The target was a 7,8-dihydroneopterin aldolase from the Terrabacteria group, with the sequence: MTDRLVLSGMRFFAYHGVLPEERAQGQEFLVDVELESDLQKSARRDALELTVDYRRAYEIVKTVMEGDPQNLIETLAESIAAKVLALDRVTGVTVRVRKPQVRLPGPVDYSGVEIRRERRQP

The starting binder was a nanobody, numbered here sequentially along its chain: EVQLQASGGGLVQAGGSLRLSCAASRSISSFFMMGWYRQAPGKQRELVASIWKSGKTFYPDSVKGRFAISRDNAENTVYLQMNSLKPEDTAVYYCNTKLNPLEEFWGQGTQVTVSS

Backbone model:
């Protein structure tokens, strides 16, 4: 199991989706990001410069979520994952994007996607 | 604090074309979104076209392939080209802008009537 830094429950109002009402009215999206990194060194030295920059990760998420509308929430998640993996000391990332206002024939708390991406080395 | 002036409506035969214009009181290059909605008598207002800051567009299936939205940043104007018009396209058309995800403004409507 790899150490993770967690940004949970980030909220953005945006217009993603394929339905006309989604593009017209917008809705709230919830985003979670888990950044895989070796945190032992920064933790042992109590050194800010040795850890993952979660503020940069938040700005990446904000820029993607508040940008141009996309059709699919997995497109949002993929874009976030790709950009977060470019951050220093990030070796993997899990991204969740949720639509808590999803409309289905029965009661559902949300619909969403979860993806995990990692840097691969030979 | 954005004023929008829609124009270009009128009477047209089915199969014909019209171009609507929406002039803004200030620069549109930084607007998050501009769009066109329509409302027929007894119906709810519906989105028919939008153009986003990057130039990306969206159309519902009812007008896709027949309507085209465009903008001219130099003239602070957004256009709706409506082709292959049908009687069911008859409505009052409104232009709208969003300065950011939460702040929006509306123009007055312009009537489009498509005769059979």
């Amino acid at each position: 199991m790899t150490d993770r830094l967690v940004l949970s429950g980030m909220r953005f109002f945006a217009y993603h989706g394929v339905l006309p009402e989604e593009r017209a009215q917008g809705q709230e999206f919830l985003v979670d990001v888990e950044l895989e990194s070796d945190l032992q060194k920064s933790a042992r030295r109590d050194a800010l410069e040795l850890t993952v920059d979660y503020r940069r990760a938040y700005e990446i998420v904000k820029t993607v979520m508040e940008g141009d509308p996309q059709n699919l929430i997995e497109t949002l998640a993929e874009s976030i994952a790709a950009k977060v993996l470019a951050l220093d000391r990030v070796t993997g990332v899990t991204v969740r994007v949720r639509k808590p206002q999803v409309r289905l024939p029965g009661p559902v708390d949300y619909s969403g996607v979860e993806i995990r991406r990692e840097r691969r080395q030979p | 604090e954005v004023q929008l002036q829609a124009s270009g409506g009128g009477l047209v035969q089915a199969g014909g074309s019209l171009r609507l214009s929406c002039a803004a009181s200030r620069s549109i290059s930084s607007f998050f979104m501009m769009g066109w909605y329509r409302q027929a008598p007894g119906k709810q207002r519906e989105l028919v076209a939008s153009i986003w800051k990057s130039g990306k567009t969206f159309y519902p299936d009812s007008v896709k392939g027949r309507f085209a939205i465009s903008r001219d940043n130099a003239e602070n104007t957004v256009y709706l080209q409506m082709n292959s018009l049908k009687p069911e396209d008859t409505a009052v058309y409104y232009c709208n802008t969003k300065l950011n995800p939460l702040e929006e403004f509306w123009g007055q409507g312009t009537q489009v009537t498509v005769s059979s």

The site comprised the target's strand residue F13, helical residues P20, R23, A24 and E66, and loop residues Y15, G67, D68 and P69. All structures and effects on binding were computed, and none was tested experimentally. Each mutant was made from, and compared with, the best design so far, termed the baseline.

## Mutant 1: F32N

The binder's F32, in CDR1, lay against target Y15. With F32N, predicted affinity fell far below that of the starting design, and the mutation was discarded. The complex could not be modelled reliably. A small polar amide was probably a poor substitute for a ring beside the tyrosine.

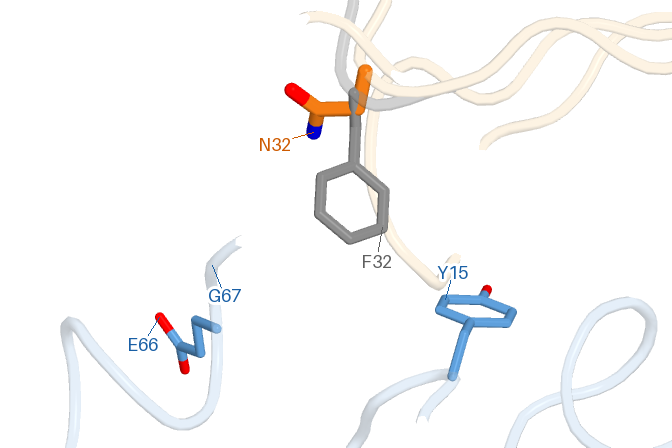
F32N near target Y15, E66 and G67, with the old side chain in gray, the new one in orange and target residues in blue. Each close-up shows one of several predicted models, with close polar atoms joined by dashes; some don't hold up in repeat predictions, and the text doesn't count them.

## Mutant 2: F32S and F58L

F32S again removed the ring beside target Y15, while F58L replaced a CDR2 ring touching target V18, P20 and R23. The pair made for a far worse predicted binder and was dropped. No dependable binding arrangement emerged. Both mutations sacrificed aromatic surface, but their effects could not be separated.

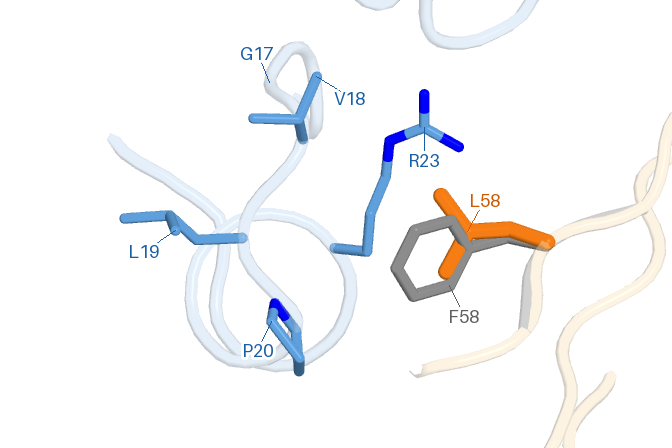
F58L, laid onto the earlier design's pose, near target V18, P20 and R23.

## Mutant 3: K98M

In CDR3, the binder's K98 rested against target Y15. The K98M variant was expected to bind less tightly and was not kept. Methionine still touched Y15, but binder P101 lost its backbone hydrogen bond to that residue, and binder L102 left target F13. Lysine's charged tip may have favored the aromatic ring or helped position the loop.

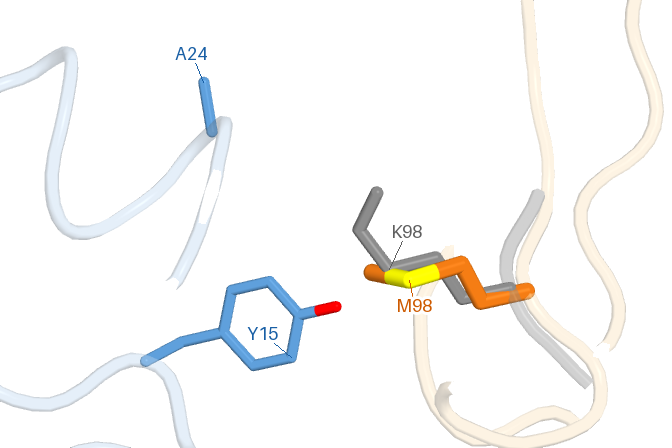
K98M with target Y15 and A24.

## Mutant 4: L102R

The binder's L102, also in CDR3, contacted target F13. L102R made no appreciable difference to predicted binding, so the baseline stood. Arginine preserved the contact, presumably because its long side chain could also lie against a ring.

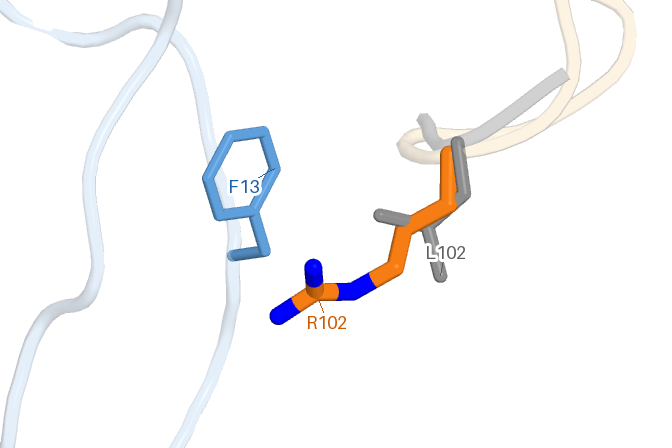
L102R beside target F13.

## Mutant 5: S54N

The binder's S54, in CDR2, formed a hydrogen bond to target D68. Predicted affinity diminished with S54N, which was rejected. Asparagine leaned on D68 and bonded to it through the binder's backbone, while binder K56 lost its hydrogen bonds to target Q70 and the P69 backbone. The compact hydroxyl probably suited this carboxylate better than a bulkier amide.

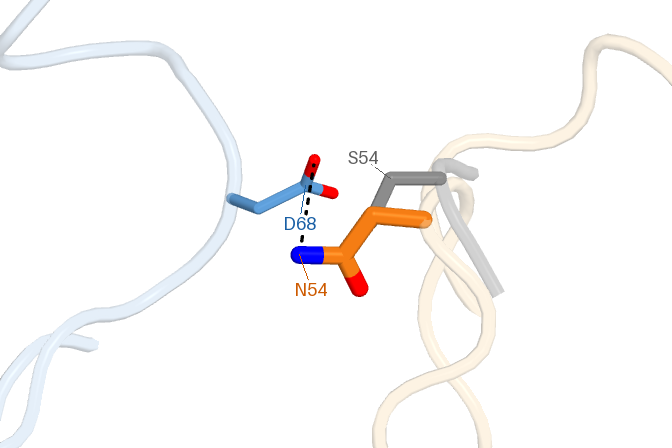
S54N beside target D68.

## Mutant 6: F32Y and F58W

F32Y added a hydroxyl to the ring beside target Y15, and F58W enlarged the ring over target V18, P20 and R23. Together they made for a better predicted binder, which became the baseline. Y32 retained Y15, and W58 covered P20 and R23 but not V18. Binder K56 gained contact with target D68, while framework residues Y37 and P60 parted from target A24 and P20, respectively. The broader indole may have suited the proline and arginine surfaces, although neither mutation could be credited alone.

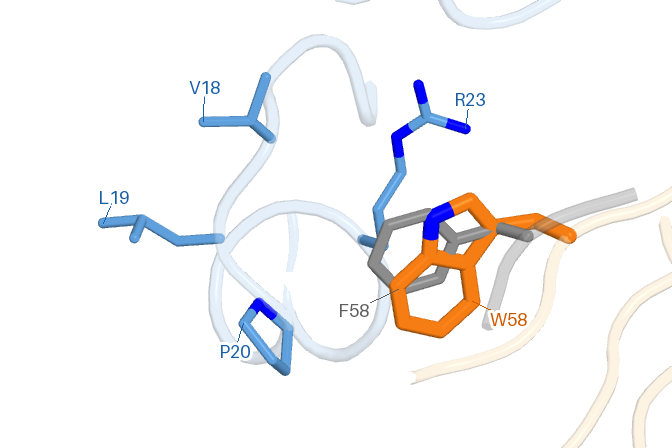
F58W near target V18, L19, P20 and R23.

## Mutant 7: K56L

The binder's K56, in CDR2, now touched target D68 and hydrogen-bonded to the P69 backbone. The K56L variant was expected to bind about as well as the baseline and was not adopted. Leucine kept only the D68 contact, while binder Y32 gained a hydrogen bond to the target's E66 backbone. The lysine's bond was apparently dispensable, or its loss was offset.

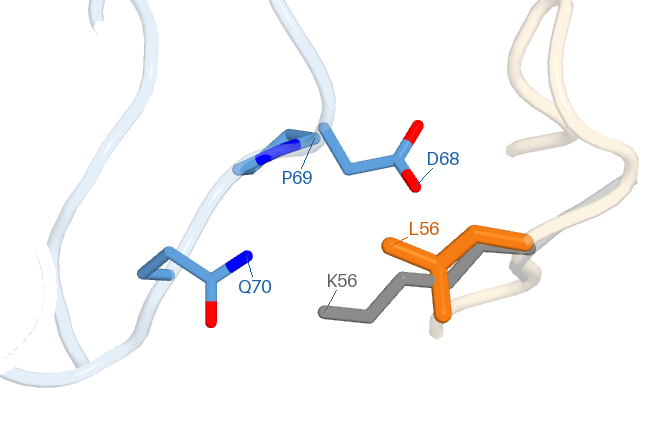
K56L with target D68, P69 and Q70.

## Mutant 8: Y32R and P101R

Arginine replaced both binder Y32, which lay against target Y15, and CDR3 residue P101, which touched target E66 and bonded to Y15 through its backbone. The mutations worsened predicted binding and were discarded. R32 still met Y15, but R101 exchanged both of proline's interactions for contact with target F13. Losing either the aromatic ring or proline's rigidity could have been responsible.

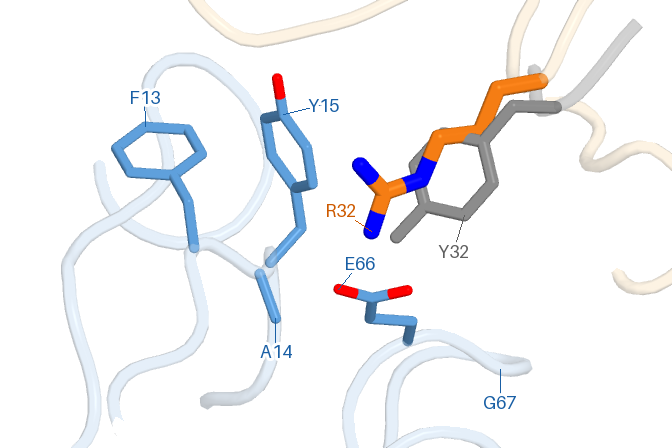
Y32R near target F13, Y15, E66 and G67.

## Mutant 9: K98S

K98S shortened the binder's lysine beside target Y15 to a serine. Predicted affinity dropped sharply, and lysine was retained. The model gave no trustworthy placement of the binder. Taken with the milder loss from methionine, this suggested that both reach and positive charge mattered here.

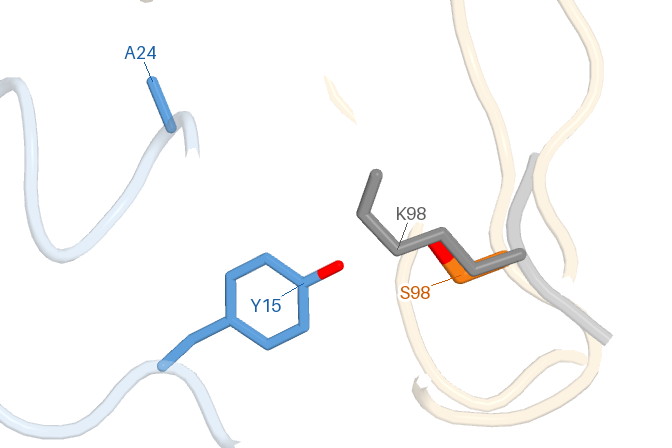
K98S with target Y15 and A24.

## Mutant 10: W52Y

The binder's W52, in CDR2, contacted target Y15 and P69. W52Y made for a better predicted binder and joined F32Y and F58W in the baseline. Tyrosine hydrogen-bonded to target R23 and lay against D68 and P69. In CDR1, M33 now touched target Y15 and P69, and Y32 bonded to the G67 backbone, although binder K56 lost its hold on D68 and P69. The narrower ring probably let CDR1 settle closer while supplying a polar partner for R23.

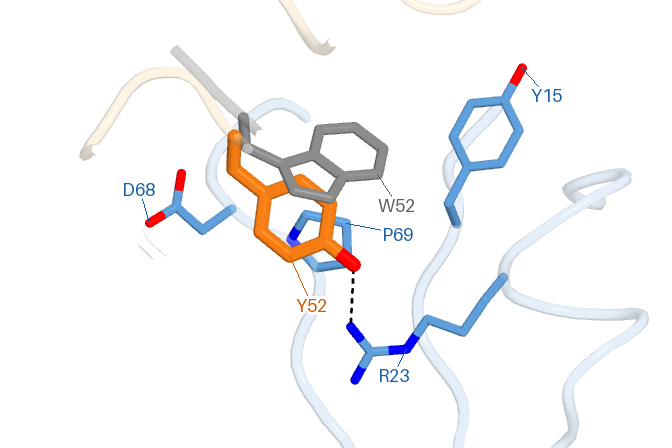
W52Y among target Y15, R23, D68 and P69.

## Mutant 11: Y52L

Y52L removed the binder's new tyrosine, which bonded to target R23 and touched D68 and P69. The variant was expected to bind far less tightly and was rejected. Leucine kept D68 and P69 but could not bond to R23, and binder Y32 and Y37 picked up target P69 and A24, respectively. Since tryptophan had served without that bond, the missing aromatic ring probably contributed too.

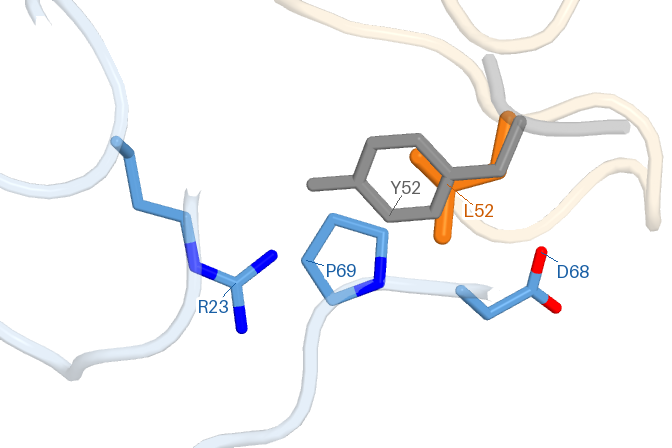
Y52L with target R23, D68 and P69.

## Mutant 12: Y32H and M33D

In the binder's CDR1, Y32 touched target Y15 and bonded to the G67 backbone, while M33 contacted Y15 and P69. Y32H with M33D made predicted binding much worse, and neither was kept. H32 bonded to the target's E66 backbone instead, and D33 found no stable partner. Both had left Y15, and a carboxylate likely suited this nonpolar patch poorly, but the loss could not be apportioned.

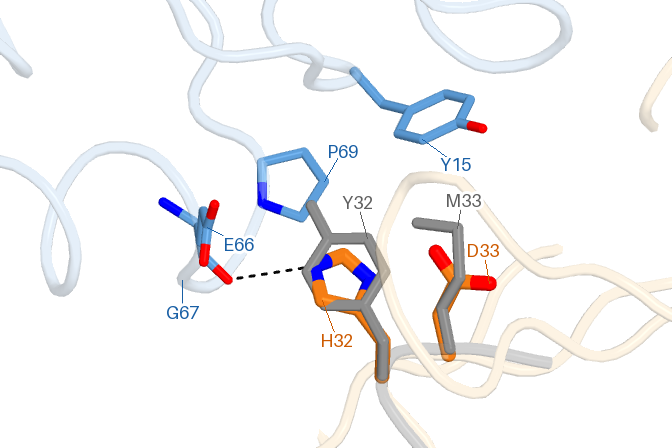
Y32H and M33D near target Y15, E66, G67 and P69.

## Mutant 13: Y32V and L102V

Valine replaced binder Y32, beside target Y15 and G67, and binder L102, beside target F13. Predicted affinity fell steeply, and the baseline was unchanged. The binder's position remained uncertain. Short, branched side chains may have failed to reach the target's rings, though neither mutation was tested alone.

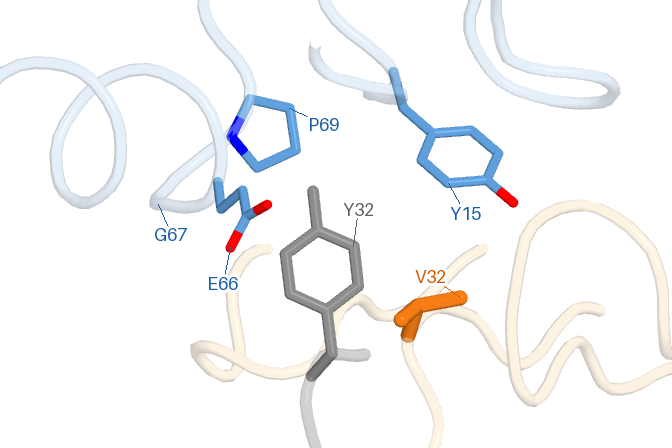
Y32V near target Y15, E66, G67 and P69.

## Mutant 14: P101Y

The binder's P101 touched target E66 and made a backbone hydrogen bond to Y15. P101Y gave a worse predicted binder and was set aside. Tyrosine kept both interactions and added a hydrogen bond to E66, and binder Y37 touched target A24. However, binder M33 lost target P69, and binder Y52 lost D68. The local gain apparently came at the expense of the neighbouring loops' fit.

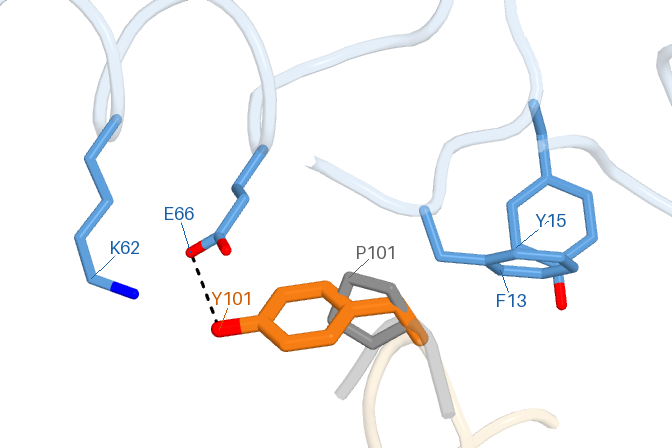
P101Y with target F13, Y15, K62 and E66.

## Mutant 15: K56R

By this stage the binder's K56 only grazed target D68. The K56R variant was expected to bind about as tightly as the baseline, so lysine stayed. Arginine formed a salt bridge with D68, while binder M33 lost contact with target P69. As with leucine, the result suggested that this position contributed little overall.

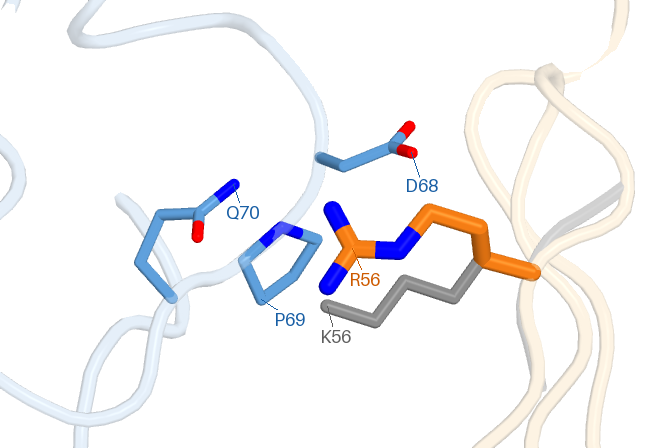
K56R with target D68, P69 and Q70.

## Mutant 16: P101E

P101E put an acid in place of the binder's proline, which touched target E66 and bonded to Y15. It weakened predicted binding and was discarded. Glutamate kept both interactions and reached target F13, and binder Y37 touched A24, but the new negative charge lay close to that of E66. Repulsion was plausible, although the losses with tyrosine and the arginine double mutant also pointed to a role for proline's rigid shape.

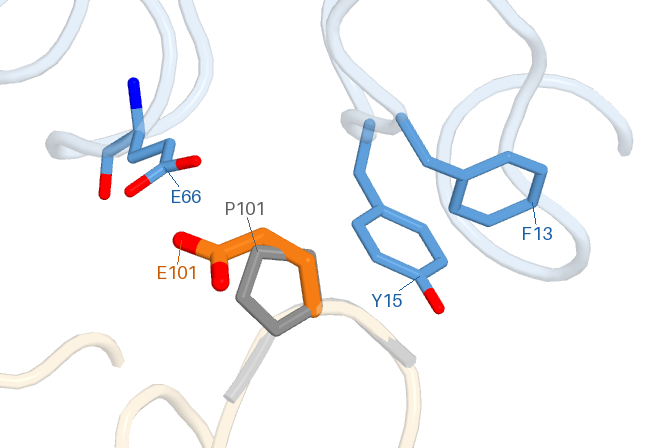
P101E with target F13, Y15 and E66.

## Mutant 17: W58M

The binder's W58 covered target P20 and R23. Predicted affinity declined with W58M, and tryptophan was retained. Methionine held R23 but lost P20, while binder Y37 gained contact with target A24. A slender, flexible chain probably could not span both helical residues as a flat ring did.

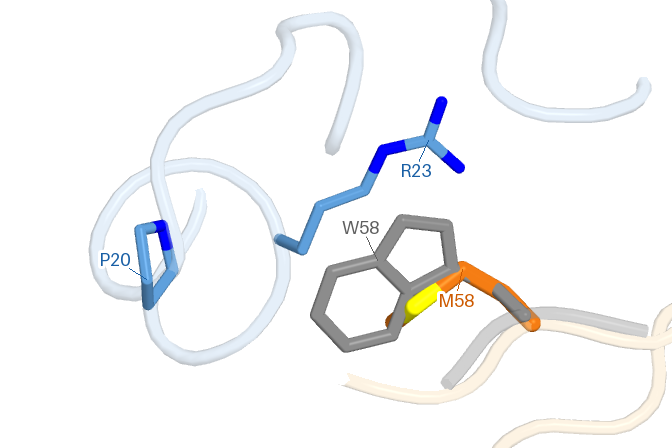
W58M with target P20 and R23.

## The resulting design

The best design carried F32Y, W52Y and F58W and was predicted to bind far better than the start, with moderate confidence in its modelled interface.

Its sequence was: EVQLQASGGGLVQAGGSLRLSCAASRSISSFYMMGWYRQAPGKQRELVASIYKSGKTWYPDSVKGRFAISRDNAENTVYLQMNSLKPEDTAVYYCNTKLNPLEEFWGQGTQVTVSS

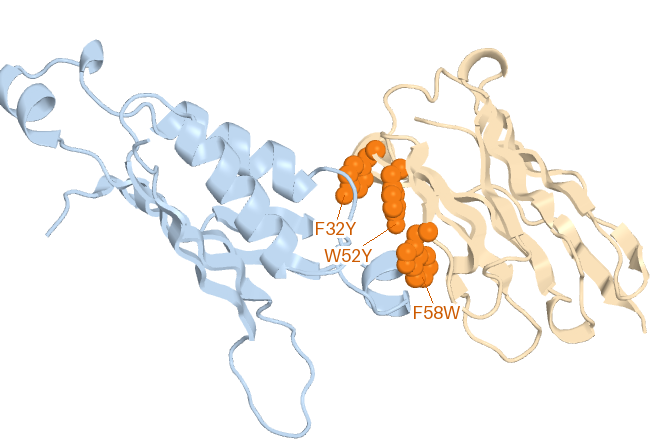
The final complex, with the target in pale blue, the binder in pale orange and side chains differing from the start as orange spheres.

The predictions favored a binder that surrounded target Y15, using a large aromatic ring at position 32, methionine at 33, lysine at 98 and the backbone of proline at 101. In CDR2, they favored tyrosine at 52 to link target R23 with D68 and P69, a small hydroxyl at 54 for D68, and a broad ring at 58 over P20 and R23. Framework residues Y37 and L47, never varied, completed the interface around target R23 and A24. Position 56 tolerated leucine or arginine, and position 102 accepted either against target F13.

The changes to avoid were small or non-aromatic residues at 32, 52 and 58, loss of K98 or P101, a bulkier amide at 54, and acids beside target E66 or, less certainly, at position 33. An added hydrogen bond or salt bridge brought no predicted gain when contacts around target D68 and P69 were lost in exchange.